# Tuning a nanobody against a HipA family toxin

The starting design is a 123-residue nanobody that sits across helices of its target, a type II toxin-antitoxin system HipA family toxin from Caudoviricetes. All structures and effects on binding here are computational calls from predicted complexes, not measurements.

Target sequence, possibly a single domain: MLEHNWKYERYKDEYLGKSHKFLENELNYYTKKLDKLQHKLEINRKNMTYINKYFNRMSERKYLWKINAIEEILNEYNSKYKLGSVL

Starting nanobody: QVQLVESGGGLVQAGGSLRLSCAASGSTFRPLTMGWYRQAPGKERELVAAIYIGGGKEYADSVKGRFTISRDNAKNTVYLQMNSLKPEDTAVYYCNFKILLGPGARVRIYSYWGKGTPVTVSS

Predicted complex (target, then binder):
């Protein structure tokens, strides 16, 4: 059983059925957190302990998965909306 | 392969304005984050402004009220309008795009940097 796939699907379930506005606000929030974390990792790369790198990489993965899950849902909304417009 | 091309830098007197542009080529992806960073001689590269995919913006405290970031998604281009320029704004300005690639849990984030465009503000 792949635990990381389970976590990704759980994040996606968290966002299903949310409005476009809610999802865009969440995107802005986690994108900002990811950007700040990546900057921290870039600046402190040489001075960071192995344990700190491990936990920061875990946080990076979490933010990335939330962002990508929201993007997948928004893409699905757009695809449904586009198909409905044609009909 | 994404390539970033900056333009709009140069020499300007204090109080003047410049508009920086950065266009991405070789990709049709919607960038997650577009940003401007700057590096003055002997200093670390610092964030100037960022614009996120959902429309949120962030600015360094030193540029708030003077600089405005914007994006044109159709052109994959980010802009930085720099007004009321000061000598301390002198630096090389770099654009940065962050792009998501990959399905589901295999997603990765890739960061691309421009070559930099020099800005000199004289007193």

Numbering is sequential along each chain, rather than by an antibody scheme. The binder's CDR1 rests Leu32 against the target's Thr31 and Ile67, while CDR2 covers the stretch from target Leu27 to Lys36. CDR3 forms a salt bridge from Lys98 to target Asp35 and reaches across to Tyr8, Leu64, Trp65, Asn68 and Glu72.

Each trial mutates the baseline, the best nanobody so far.

## Trial 1

Thr33Ile, in CDR1, is predicted to stabilize the complex. Threonine only grazes the target's Thr31 and Asp35, whereas isoleucine sits snugly against both, probably because its larger hydrocarbon side chain fills the gap. Binder Glu58 also switches its salt bridge from target Lys36 to Lys32. The mutation joins the baseline.

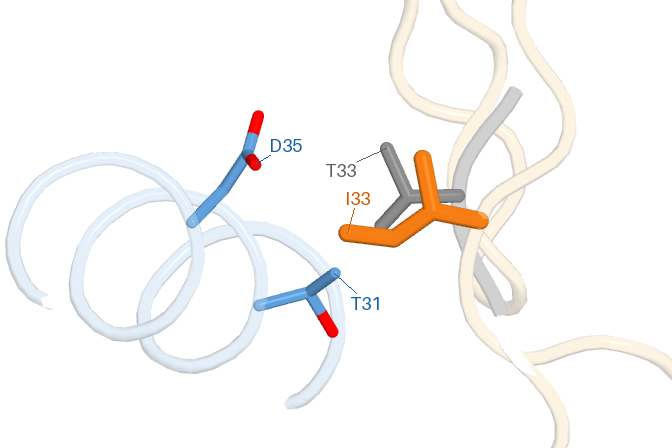
Thr33Ile beside target Thr31 and Asp35, with the old side chain gray, the new one orange and target residues blue. Dashes in these pictures mark polar contacts in a single prediction; a bond that most other predictions lack is treated as absent in the text.

## Trial 2

Gly54Tyr in CDR2, with Lys98Ser and Gly104Asn in CDR3, sends computed binding sharply down. In the baseline, the Gly54 backbone hydrogen-bonds to target Asn28 and that of Gly104 to Asn68 and Glu72, while Lys98 brushes Asp35 and Gln38. The variant cannot be placed reliably. Crowding at the former glycines is plausible, but no single mutation can be blamed.

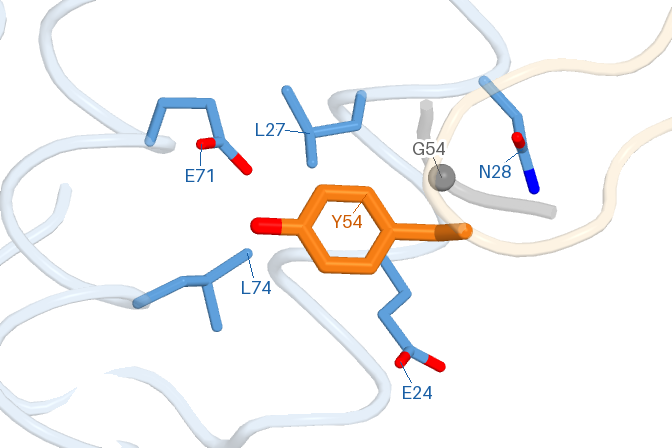
Gly54Tyr laid onto the baseline pose, near target Glu24, Leu27 and Asn28.

## Trial 3

Pro31Ile in CDR1, with Ala105Gly and Arg106Asp in CDR3, is predicted to be harmless but brings no gain. Position 31 makes no lasting contact either way, and Asp106 merely skims target Asn5. Gly105 gives up alanine's packing against target Tyr8 and Trp65 but keeps the backbone hydrogen bond to Trp65, which may matter more. The baseline stays.

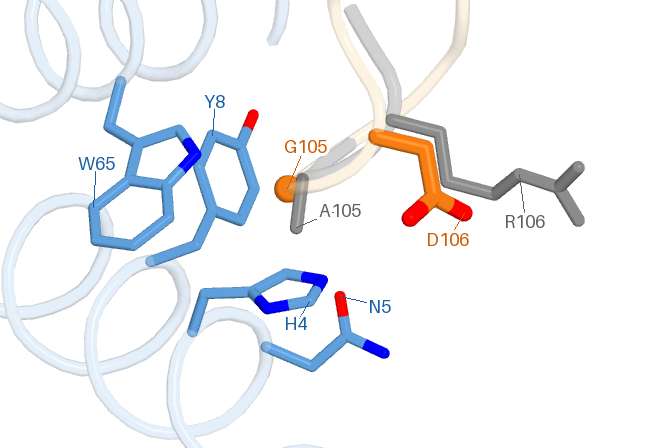
Ala105Gly and Arg106Asp near target His4, Asn5, Tyr8 and Trp65.

## Trial 4

With Gly54Ala, Arg106Asp and Tyr110Glu, the nanobody outperforms the baseline in silico. Ala54 trades glycine's backbone bond to target Asn28 for nonpolar contact with Glu24 and Leu27, and binder Val107 gains a backbone hydrogen bond to target Arg61. CDR3 positions 106 and 110 have no steady contacts before or after. The added methyl is a tempting explanation, though the charge changes could contribute. All three carry forward.

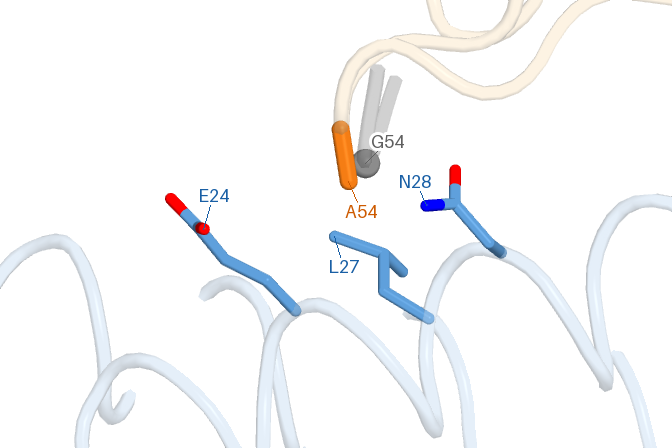
Gly54Ala beside target Glu24, Leu27 and Asn28.

## Trial 5

Tyr52Asp, Ala54Thr and Gly104Met together are expected to reduce affinity greatly. No dependable pose emerges. The set removes a CDR2 ring that lies against target Thr31 and Lys32, puts a branched residue by Glu24 and Leu27, and adds bulk where the backbone bonds to Asn68 and Glu72. Any of these could be responsible.

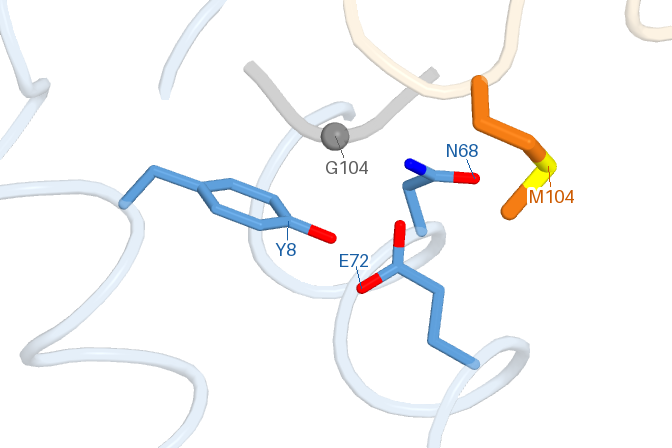
Gly104Met laid onto the baseline pose, near target Tyr8, Asn68 and Glu72.

## Trial 6

Ile109Leu, in CDR3, leaves computed binding about level. Both isomers make only glancing contact with the target's Leu34, Gln38 and Leu64, so the position of the branch seems to matter little. Isoleucine stays.

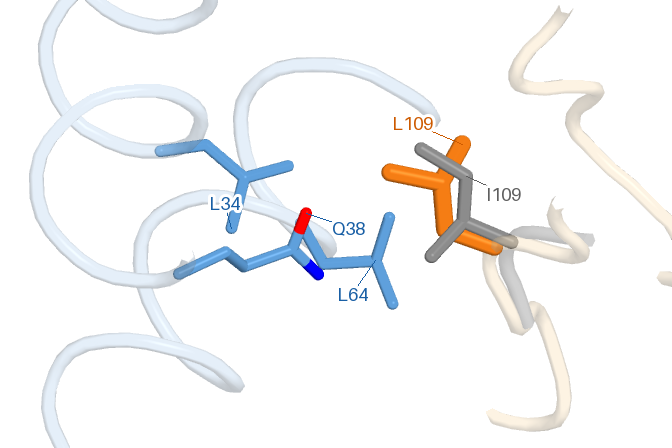
Ile109Leu near target Leu34, Gln38 and Leu64.

## Trial 7

Ala105Leu is predicted to be harmful. Leucine keeps alanine's contacts with target Tyr8 and Trp65, reaches His4 and adds a backbone hydrogen bond to Arg61. However, neighboring binder Gly104 loses its bond to target Glu72. The larger side chain may nudge the loop out of place, a reminder that extra contacts need not mean a better fit.

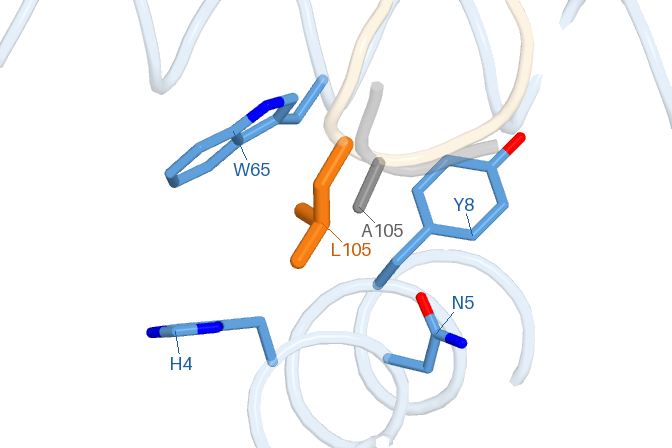
Ala105Leu among target His4, Asn5, Tyr8 and Trp65.

## Trial 8

Computed binding goes up with Arg30Ser in CDR1 and Lys98Arg in CDR3. Where lysine only brushes target Asp35 and Gln38, Arg98 forms a salt bridge with the first and a hydrogen bond with the second, as suits its broad guanidinium group. Binder Tyr52 now also hydrogen-bonds to Asp35, and Ala54 gains a backbone bond to target Asn28.

Ser30 gives up arginine's salt bridge to target Glu71. The network around Asp35 probably outweighs that loss, although the mutations are not tested separately. Both enter the baseline.

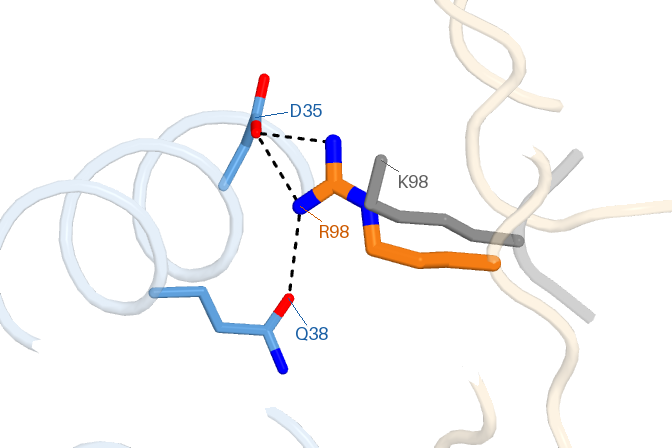
Lys98Arg beside target Asp35 and Gln38.

## Trial 9

The combination of Glu58Ile, Leu100Ile and Ile109Gly is predicted to destabilize the complex severely. The resulting pose is too uncertain to read. Isoleucine cannot reproduce Glu58's salt bridge to target Lys32, a plausible cost. Leu100 and Ile109 lie only lightly against the target around Leu64, but changing them could also unsettle CDR3.

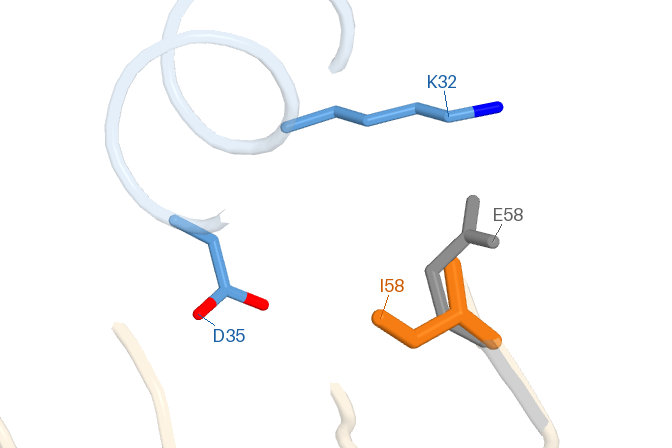
Glu58Ile laid onto the baseline pose, near target Lys32 and Asp35.

## Trial 10

Gly56Gln, in CDR2, makes little difference in silico. Glutamine retains the backbone hydrogen bond to target Asn28 and also leans against that residue, while binder Ala54 loses its own bond to it. The gain and loss may cancel, and glycine stays.

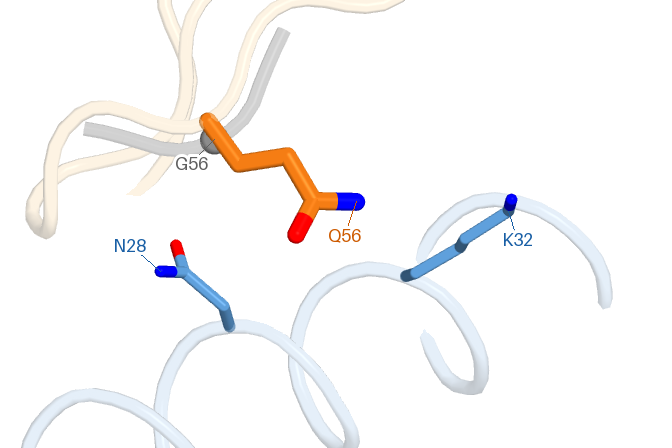
Gly56Gln near target Asn28 and Lys32.

## Trial 11

A variant with Leu32Ile and Tyr52His underperforms in silico. Ile32 loosens leucine's hold on target Thr31 and Ile67. His52 still meets target Thr31 and Lys32 and hydrogen-bonds to Asp35, but no longer lies closely against Asp35. Both replacements appear to fill their spaces less well, and either could account for the drop.

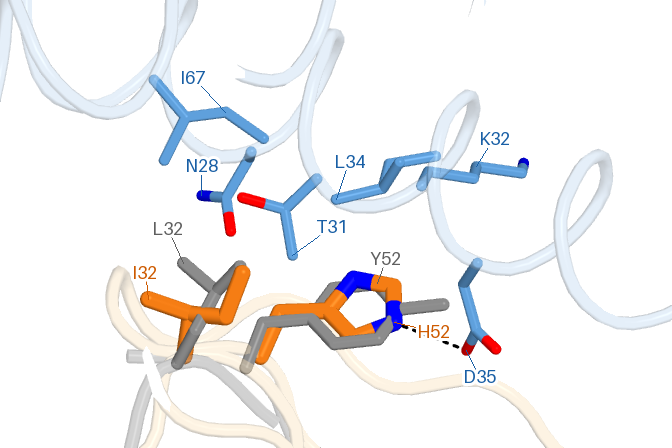
Tyr52His and Leu32Ile near target Thr31, Lys32, Asp35 and Ile67.

## Trial 12

Arg98Lys with Val107Ala is expected to reduce affinity. Lysine keeps the salt bridge to target Asp35 but not the hydrogen bond to Gln38, and binder Tyr52 loses its bond to Asp35. Ala107 still contacts target Leu64 and Asn68 but lacks the backbone bond to Arg61. These losses seem to outweigh new CDR3 contacts from Gly102 and Ile109.

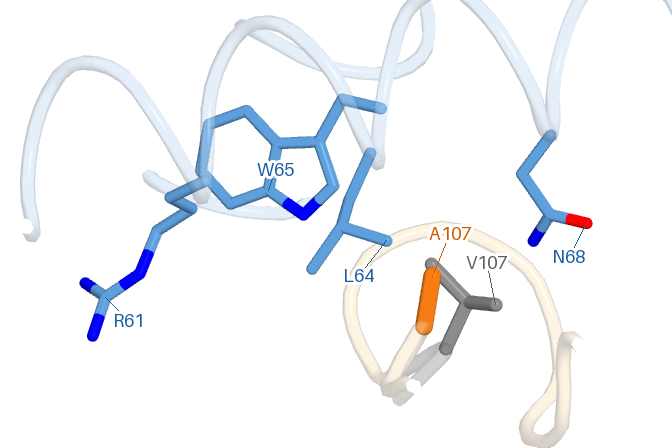
Val107Ala near target Arg61, Leu64, Trp65 and Asn68.

## Trial 13

Ile33Val, Gly55Asn and Gly104Lys leave predicted affinity roughly unchanged. Val33 keeps contact with target Asp35 but not Thr31, and Asn55, like glycine, only skims Asn28. Lys104 reaches target Tyr8 and Leu87, keeping the backbone bond to Asn68 but losing the one to Glu72.

The pose shifts, and new CDR1 contacts with target Lys82, Leu83 and Gly84 may offset the hydrogen bonds lost by binder Tyr52 and Arg98. The baseline stays.

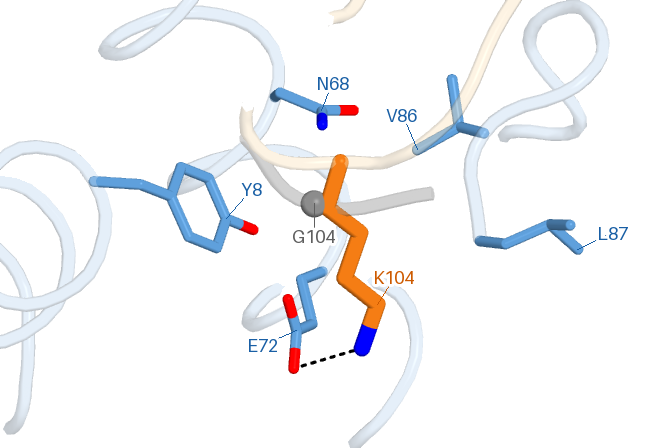
Gly104Lys near target Tyr8, Asn68, Glu72 and Leu87.

## Trial 14

Computed binding falls steeply with Val107Trp and Arg108Trp. Trp107 meets target Tyr8, Trp65 and Asn68, hydrogen-bonding to the last, but loses valine's contacts with Arg61 and Leu64. Position 108 still just grazes Leu64. The pose shifts, and binder Tyr52, Ala54 and Arg98 all lose hydrogen bonds, suggesting that the added bulk displaces the nanobody.

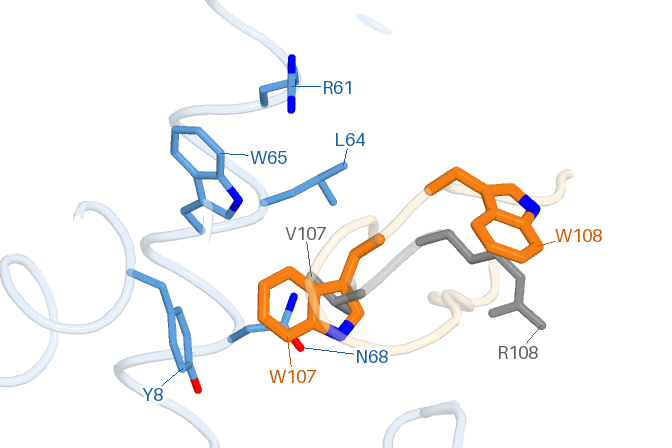
Val107Trp and Arg108Trp near target Tyr8, Arg61, Leu64, Trp65 and Asn68.

## Trial 15

Tyr52Asn plus Ile109Arg is predicted to be very harmful. The variant has no trustworthy pose. Asparagine lacks the ring that spans target Thr31, Lys32 and Asp35, while arginine brings a charge near the hydrophobic Leu34 and Leu64. Either could be the problem.

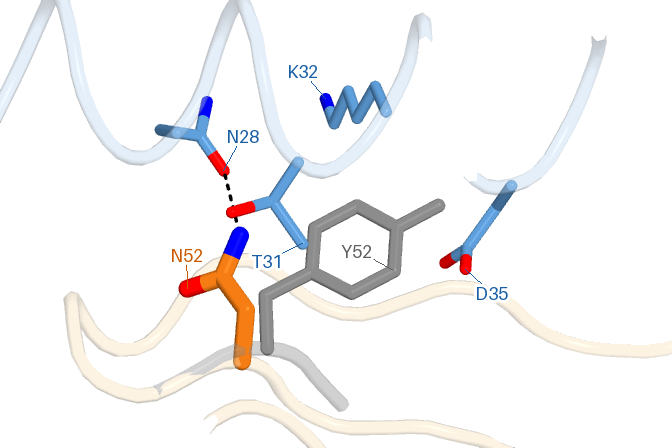
Tyr52Asn near target Asn28, Thr31, Lys32 and Asp35.

## Trial 16

Ile53Met, in CDR2, is predicted to be neutral. Methionine preserves isoleucine's contact with target Leu27 and extends to Glu71. Either hydrophobic side chain seems adequate, and isoleucine stays.

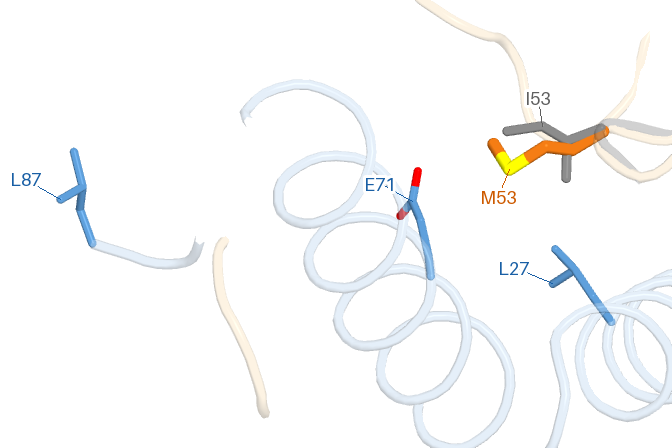
Ile53Met near target Leu27, Glu71 and Leu87.

## Trial 17

Ala54Gly, Glu58Asp and Arg98Lys together underperform by a wide margin in silico. Gly54 keeps the backbone bond to target Asn28 but loses contact with Glu24 and Leu27. The shorter Asp58 still touches target Lys32, but its salt bridge moves to Lys36. Lys98 retains the bridge to target Asp35 without the bond to Gln38, and binder Tyr52 again loses its bond to Asp35. Each mutation looks conservative, yet their costs may add up.

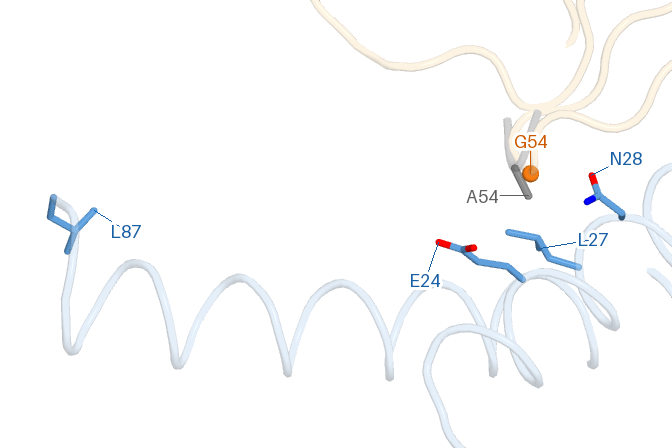
Ala54Gly near target Glu24, Leu27, Asn28 and Leu87.

## What this target wants

The best design is the baseline from trial 8, carrying Arg30Ser, Thr33Ile, Gly54Ala, Lys98Arg, Arg106Asp and Tyr110Glu. It far outperforms the start in silico, and its interface is predicted with confidence.

Final nanobody: QVQLVESGGGLVQAGGSLRLSCAASGSTFSPLIMGWYRQAPGKERELVAAIYIAGGKEYADSVKGRFTISRDNAKNTVYLQMNSLKPEDTAVYYCNFRILLGPGADVRIESYWGKGTPVTVSS

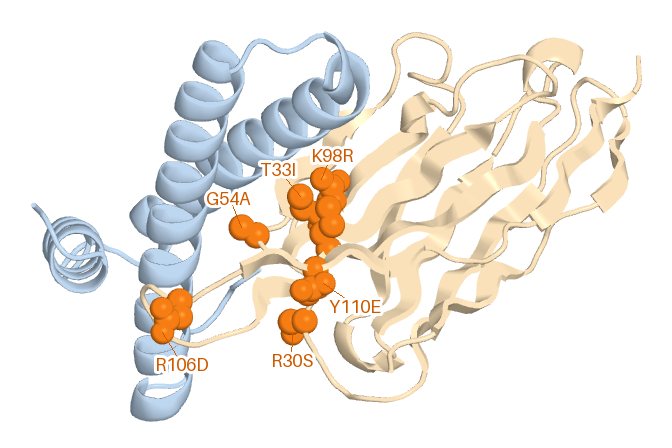
The final complex, with the target pale blue, the binder pale orange and side chains that differ from the start as orange spheres.

Around target Thr31, Lys32 and Asp35, the predictions favor close packing alongside well-matched polar groups. On the binder, that means hydrophobic Leu32 and Ile33, the ring and hydroxyl of Tyr52, a long acidic Glu58, and Arg98 spanning target Asp35 and Gln38. Of these choices, only Ile33 is tested alone.

Near target Leu27 and Asn28, they favor isoleucine or methionine at binder position 53 and a small alanine at 54, with backbone hydrogen bonds from 54 and 56. Along target Arg61 to Glu72, they favor a compact CDR3 with Gly104, Ala105 and Val107, whose backbones supply the hydrogen bonds. Isoleucine and leucine serve equally at 109.

The predictions disfavor leucine at 105 and paired tryptophans at 107 and 108. They also argue against combinations that replace Tyr52, Glu58 or Arg98, even with close chemical relatives.